The target is a DUF2059 domain-containing protein from Gammaproteobacteria.

Target sequence: MFRIFVIWFSLLLLSNPAAAQLLPSNTHLNAQSVQRWMQSNRDMAPIMQVVDGMNTTDAEIKAFDALAPSEQDKKIAALLQAKHLQTSVDPVLQKHGWKSVGEYMRLSTRLGNAIAAYFLFGDLGKVTEEQAKQLEEKADPAVLAVPPSDIEFIKRNEKALQQYIQAYGAGRG

Starting minibinder: LAAQLFETHKAMREGRYTKQQYRDKIRELEEELAKEEPDSPAARQIRSAIRMIELLAVVFPLAD

The predicted pose of the binder on its target:
Amino acid sequence: MFRIFVIWFSLLLLSNPAAAQLLPSNTHLNAQSVQRWMQSNRDMAPIMQVVDGMNTTDAEIKAFDALAPSEQDKKIAALLQAKHLQTSVDPVLQKHGWKSVGEYMRLSTRLGNAIAAYFLFGDLGKVTEEQAKQLEEKADPAVLAVPPSDIEFIKRNEKALQQYIQAYGAGRG
Amino acid sequence: LAAQLFETHKAMREGRYTKQQYRDKIRELEEELAKEEPDSPAARQIRSAIRMIELLAVVFPLAD
Repeated sequence: MFRIFVIWFSLLLLSNPAAAQLLPSNTHLNAQSVQRWMQSNRDMAPIMQVVDGMNTTDAEIKAFDALAPSEQDKKIAALLQAKHLQTSVDPVLQKHGWKSVGEYMRLSTRLGNAIAAYFLFGDLGKVTEEQAKQLEEKADPAVLAVPPSDIEFIKRNEKALQQYIQAYGAGRG
Repeated sequence: LAAQLFETHKAMREGRYTKQQYRDKIRELEEELAKEEPDSPAARQIRSAIRMIELLAVVFPLAD
């Protein structure tokens, strides 16, 4: 049996963000930011495996997600320094134009939430009152908070995103 | 997992995803989950995919 590795989508669906900490980062979903993300994913994947190991319990993840972006960046930097990885990470960030691993992480989070929201709400007006109630009770608050413009961006770009994700999973860069 | 979710969403949206396919997919993911450490990033990813598929089944009726 083979594992299928999804770089960030599944982690975002399990997040328990507080409503006050759902404020958008300074990173917007658009063609430029998503193309940068696509080009950097293969280089960032081993780095993110290390970062993902930093928080293991739901309480730790919630506390980390509640931190301001600058505090998240400090914790990630401290982890990378402790593991002696900063010298291998800095060139990757510079190559792809990321200010920090945290900047990449927050865009990935926003993208994953937007995709989830598109899947559930992309054809609004077709859900029953009961379906809407179940979604409000069961869906991650971060997904419920996704702005309509992010959903529309995913809808317009669904084919390209799907093609990229399929190619990435097949080992093509 | 992401590629599977895109295909699952498309099939459900188009009314092509059967109740048997749903049961088989959930079982497959639960088997993969059992292979992972409970608090690992991989386990969280698999649980998240299961939850997304369950939510999709709330939104889109499954075929026979």

All structures and binding effects here are computed, not measured.

Problem: Would the H9R, D39E, R47G mutant be predicted to bind better or worse than the starting design?

Solution: Much worse. In the binder's first helix, His9 packs against target Tyr118 and Phe119 and hydrogen-bonds to the Phe119 backbone. Binder Asp39, in a loop, only grazes target Thr56, and Arg47 has no steady partner. The mutant cannot be placed reliably. Losing the compact histidine ring may be responsible, although glycine could also weaken the third helix.

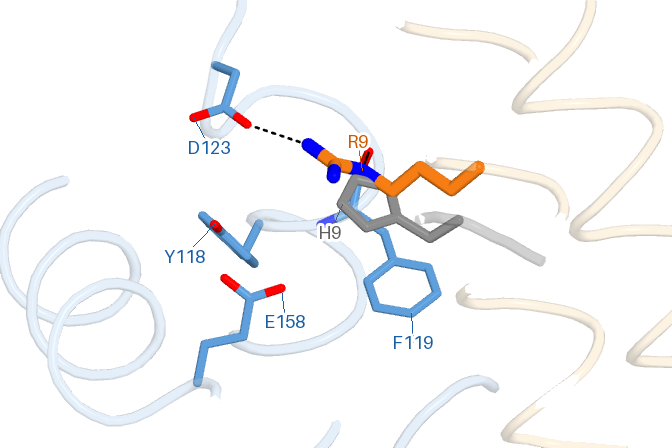
H9R near target Tyr118, Phe119 and Glu158, with the old side chain gray, the new one orange and target residues blue. Throughout, dashed lines are the polar contacts of just the one model drawn; the text follows the consensus of the predictions, so the two can differ.

Problem: Does the A2I, Q4E, E36Q mutant enhance predicted binding?

Solution: No, predicted binding is essentially unaltered. Binder Ile2 keeps alanine's contact with target Ile165 and adds target Trp8, while positions 4 and 36 stay off the interface. Binder Glu7 loses its hydrogen bond to target Gln166, perhaps offsetting the extra packing. The starting design remains the running best.

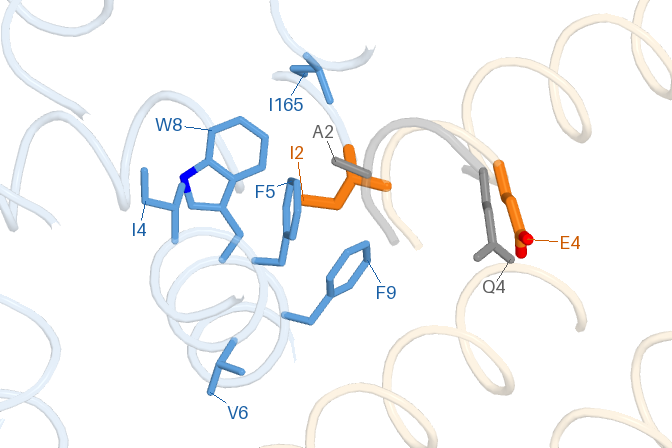
A2I and Q4E, with target Phe5, Trp8 and Ile165.

Problem: Choose one label for the predicted effect of R13Y, E32S, M52Y: beneficial, detrimental, or neutral.

Solution: Strongly detrimental. Binder Arg13, in the first helix, hydrogen-bonds to target Tyr118 and forms a salt bridge with target Glu158. Met52, in the third helix, lies against target Ala116, Phe119 and Leu120, while Glu32 makes no lasting contact. No dependable pose emerges. Tyrosine lacks both arginine's charge and methionine's flexibility, so either replacement could be costly.

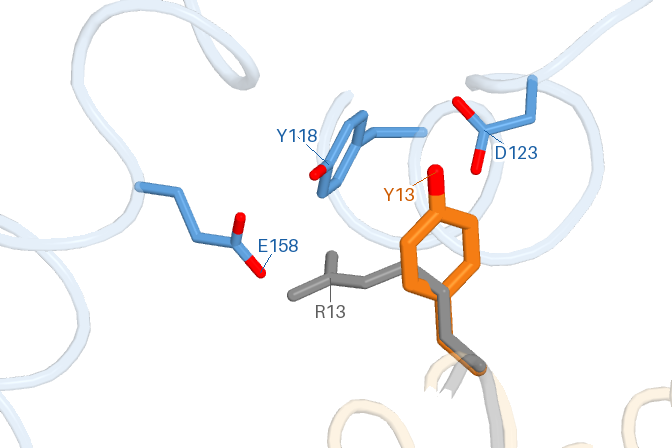
R13Y overlaid on the earlier pose, with target Tyr118, Asp123 and Glu158.

Problem: Is the K10G, A42R mutant predicted to be better, worse, or the same as the running best?

Solution: Better. Neither binder position, in the first and third helices respectively, touches the target steadily before or after, so their contacts do not explain the gain. The pose shifts: binder Leu5 and Met52 now pack against target Trp8, while Ala2 loosens from target Ile165. This mutant becomes the running best, and both mutations carry forward.

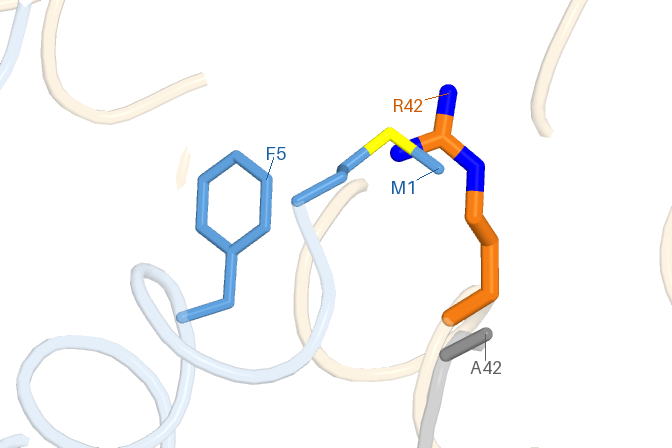
A42R, with target Met1 and Phe5.

Problem: Identify the impact of A2I, E14N on predicted binding strength.

Solution: Predicted strength falls sharply. Binder Ala2 only brushes target Ile165, whereas Ile2 packs against target Ile4, Phe5, Ile115 and Ile165. Binder Leu5 also gains target Phe119, and position 14 remains out of contact. These additions do not explain the decline. Since A2I appeared earlier in a neutral mutant, E14N or the changed background may matter.

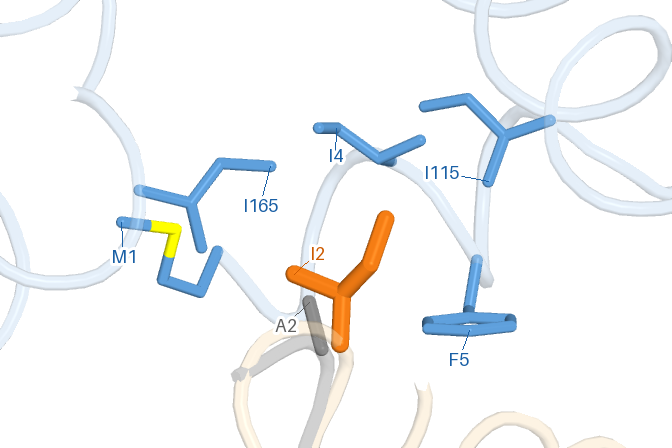
A2I, with target Ile4, Phe5, Ile115 and Ile165.

Problem: Is the binder predicted to be worse after A2I, F6I, M52F than the running best?

Solution: Yes, far worse. Ala2 contributes little contact, but binder Phe6 nestles among target Ile115, Phe119, Glu158, Gln162 and Ile165, and binder Met52 spans target Trp8, Ala116, Phe119 and Leu120. The mutant has no trustworthy placement. Isoleucine may underfill the first site, while a rigid ring may fit the second poorly.

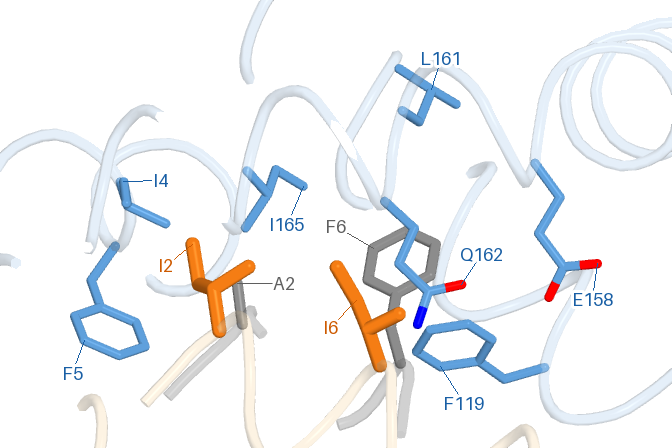
F6I and A2I overlaid on the earlier pose, with target Phe119, Gln162 and Ile165.

Problem: Would the R13Q, F60I mutant be expected to bind better or worse than the running best?

Solution: Much worse. Shorter and uncharged, binder Gln13 gives up arginine's bonds to target Tyr118 and Glu158 and merely skims target Asp123. In the binder's tail, Ile60 loses phenylalanine's faint contact with target Phe119. Binder Leu5 and His9 also release target Trp8 and Tyr118, respectively. The missing arginine bonds seem the likeliest cause.

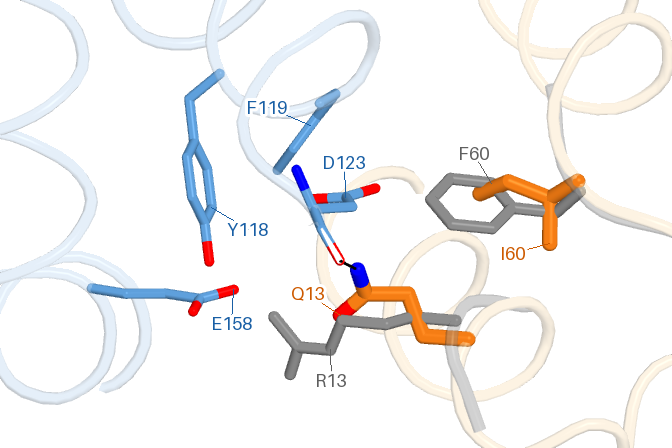
R13Q and F60I, with target Tyr118, Phe119, Asp123 and Glu158.

Problem: Does the F6I, H9W mutant enhance predicted binding?

Solution: No, it greatly reduces predicted binding. Binder Ile6 retains target Gln162 and Ile165 but loses Ile115, Phe119 and Glu158. Binder Trp9 preserves histidine's contacts and reaches target Glu158, yet binder Arg13 loses its hydrogen bond to target Tyr118. Plausibly, isoleucine leaves a gap while tryptophan crowds the neighboring polar contacts.

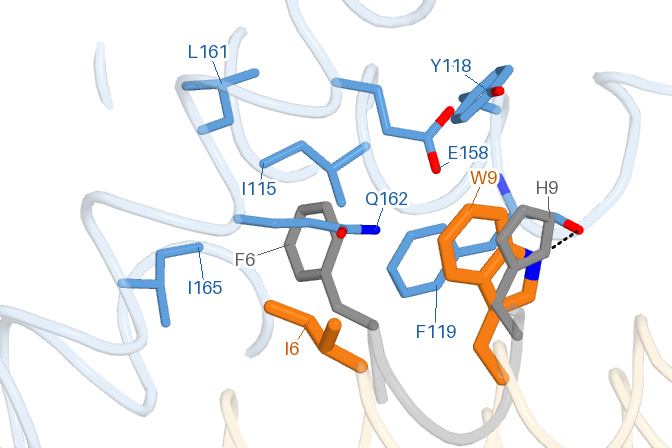
F6I and H9W, with target Ile115, Tyr118, Phe119, Glu158 and Ile165.

Problem: Is the predicted effect of L1F, L5K beneficial, detrimental, or neutral?

Solution: Strongly detrimental. Binder position 1 has no steady contact with either side chain. Binder Leu5 rests on target Trp8, whereas Lys5, in a different pose, packs against target Leu120 and hydrogen-bonds to the backbone of target Phe119. A charge on this nonpolar face of the helix may disfavor the previous arrangement.

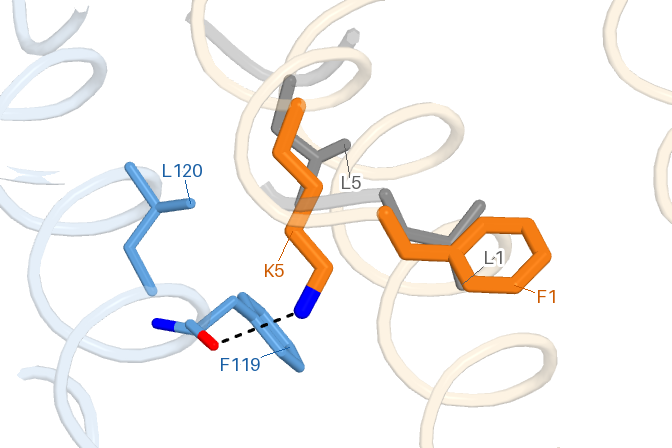
L5K and L1F beside target Phe119 and Leu120, with the old binder overlaid on the new pose.

Problem: Is the L5Y, M52I, L55I mutant modelled as better, worse, or the same as the running best?

Solution: Far worse. Binder Leu5 and Met52 both meet target Trp8, with Met52 also covering target Ala116, Phe119 and Leu120. Binder Leu55 packs against target Leu120 and Lys138. No convincing complex results. Isoleucine branches near the backbone and suits helices less well, while tyrosine adds bulk, suggesting that shape matters alongside hydrophobicity.

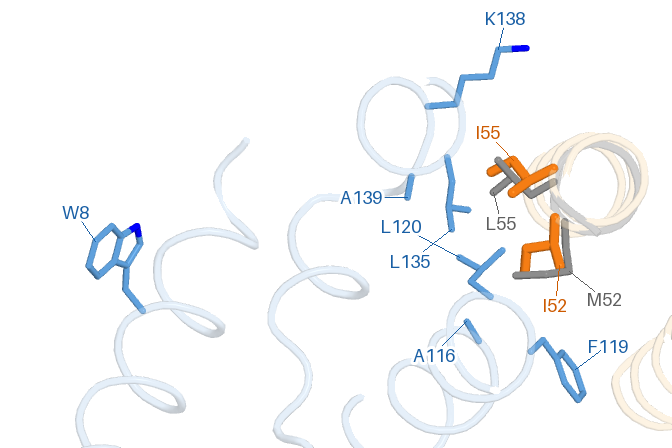
L55I and M52I, with target Trp8, Phe119, Leu120 and Lys138.

Problem: Identify the impact of R44Y, L55D on predicted binding strength.

Solution: Predicted strength decreases greatly. In the binder's third helix, Tyr44 keeps arginine's packing against target Ile61 but loses its hydrogen bond to the backbone of target Thr56. Binder Asp55 forms a salt bridge with target Lys138 but abandons target Leu120, and binder Val58 gains target Leu135. The new contacts apparently cannot repay the lost hydrogen bond and nonpolar packing.

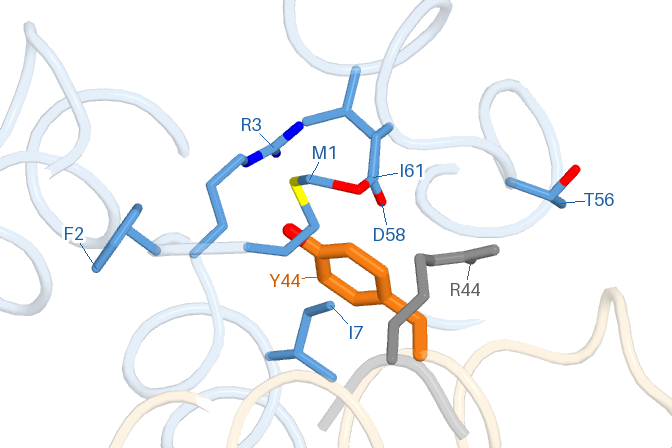
R44Y, with target Thr56, Asp58 and Ile61.

Problem: Is the binder expected to be worse after A2W, R13I than the running best?

Solution: Yes, much worse. Binder Trp2 turns alanine's light touch into packing against target Gly112, Ile115 and Ile165, and binder Leu5 gains target Phe119. Binder Ile13, however, cannot reproduce arginine's bonds to target Tyr118 and Glu158 and has no steady partner. Their loss probably outweighs the added packing, though tryptophan might carry its own cost.

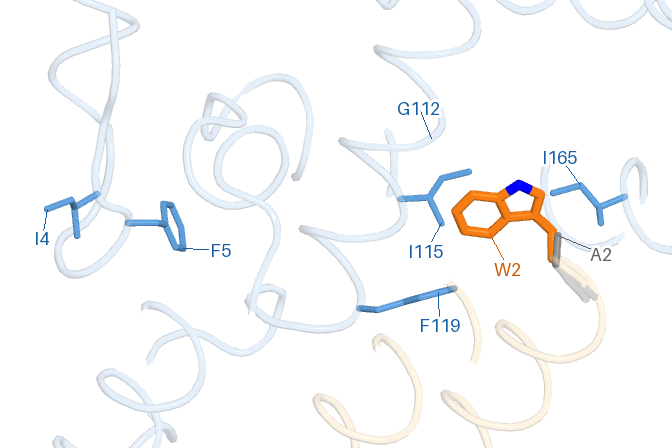
A2W, with target Gly112, Ile115 and Ile165.

Problem: Would the R42K, R51Y, V59F mutant be predicted to bind better or worse than the running best?

Solution: Far worse. Binder position 42 stays off the interface. Binder Arg51 only grazes target Lys138, whereas Tyr51 packs against target Phe5 and Lys138 and hydrogen-bonds to the backbone at Lys138 and Ala139. Binder Phe59 keeps valine's contact with target Leu135 and adds Leu120, Leu124 and Gln131. These richer contacts leave the decline unexplained.

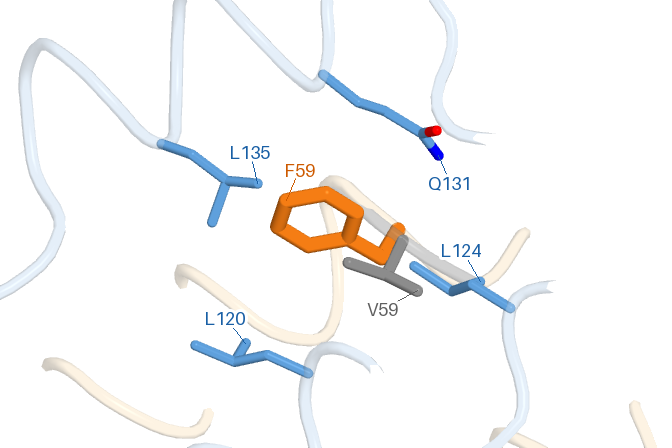
V59F, with target Leu120, Leu124, Gln131 and Leu135.

Problem: Does the R13D, D39V, P41K mutant enhance predicted binding?

Solution: No, it reduces predicted binding. Binder Asp13 loses arginine's bonds and brings negative charge near target Asp123. Binder Val39, like aspartate, only brushes target Thr56. Binder Lys41 gains a salt bridge with target Asp52, where proline had no steady contact. The pose shifts, and binder Leu5 leaves target Trp8. The new bridge may explain why this decline is milder than with the other Arg13 replacements.

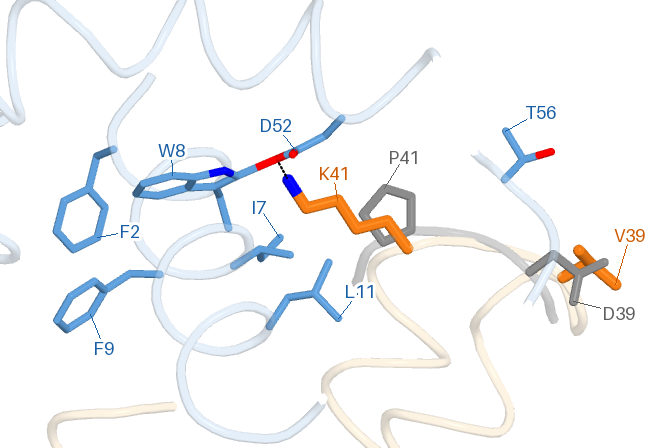
P41K and D39V, with target Asp52 and Thr56.

Problem: Choose one label for the predicted effect of L5W, E7K, F60N: beneficial, detrimental, or neutral.

Solution: Strongly detrimental. In the running best, binder Leu5 packs against target Trp8, Glu7 hydrogen-bonds to target Gln166, and Phe60 lightly touches target Phe119. The mutant finds no reliable pose. Tryptophan may be too bulky at position 5, but the charge reversal and the tail mutation could also contribute.

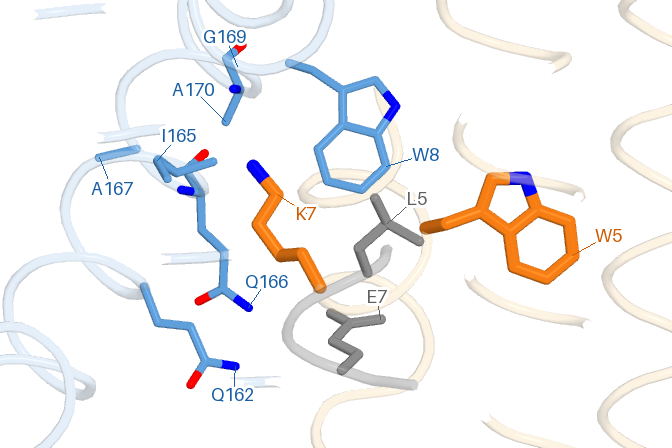
L5W and E7K overlaid on the earlier pose, with target Trp8, Gln162 and Gln166.

Problem: Is the T8V, R44H, A63P mutant predicted to be better, worse, or the same as the running best?

Solution: Better. Binder His44 preserves both arginine's hydrogen bond to the backbone of target Thr56 and its packing against target Ile61, suggesting that a nitrogen donor suffices without arginine's length. Binder positions 8 and 63 remain out of contact. The contacts do not reveal which mutation helps, and all three carry forward.

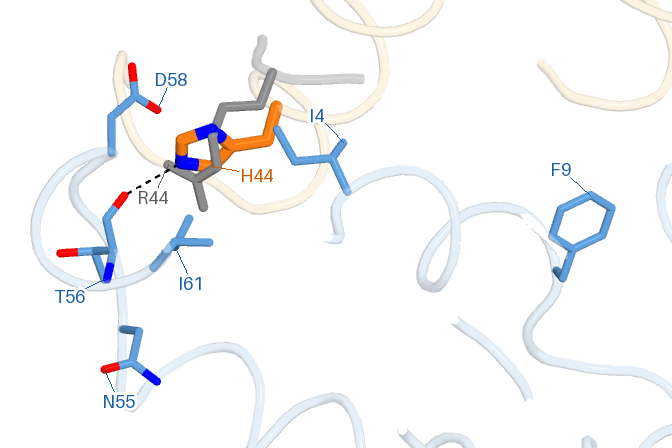
R44H, with target Thr56, Asp58 and Ile61.

The best design overall carries T8V, K10G, A42R, R44H and A63P, and is predicted to bind better than the start, with a confidently modelled interface.

Final sequence: LAAQLFEVHGAMREGRYTKQQYRDKIRELEEELAKEEPDSPRAHQIRSAIRMIELLAVVFPLPD

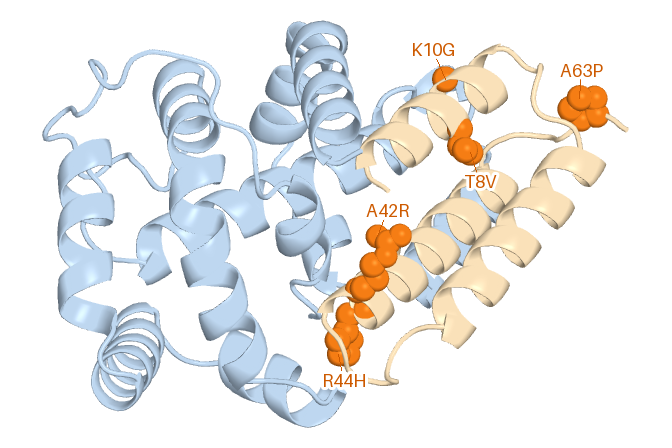
The final complex, with the target pale blue, the binder pale orange and side chains that differ from the start as orange spheres.

The predictions favor a binder that surrounds target Phe119 with two helices, although every mutant combined mutations, so individual preferences are inferred. The binder's first helix wants an aromatic Phe6 against target Ile115, Phe119 and Ile165, a compact His9 bonding to the Phe119 backbone, and a long, positive Arg13 for target Tyr118 and Glu158.

The third helix wants a flexible, nonpolar Met52 over target Ala116, Phe119 and Leu120, supported by binder Leu55 and Leu56. Binder Val58 and Val59 extend this surface to target Gln131, Gln134 and Leu135. Position 44 favors a donor that reaches the backbone of target Thr56, as histidine and arginine do.

The predictions argue against replacing binder Arg13, putting rings or isoleucine at 52, and using isoleucine at 6 or 55, aspartate at 55, or large aromatics or lysine at 5. Extra bulk at binder positions 2, 51 and 59 adds contacts without a predicted gain, whereas the improved designs keep the central side chains intact and change the periphery.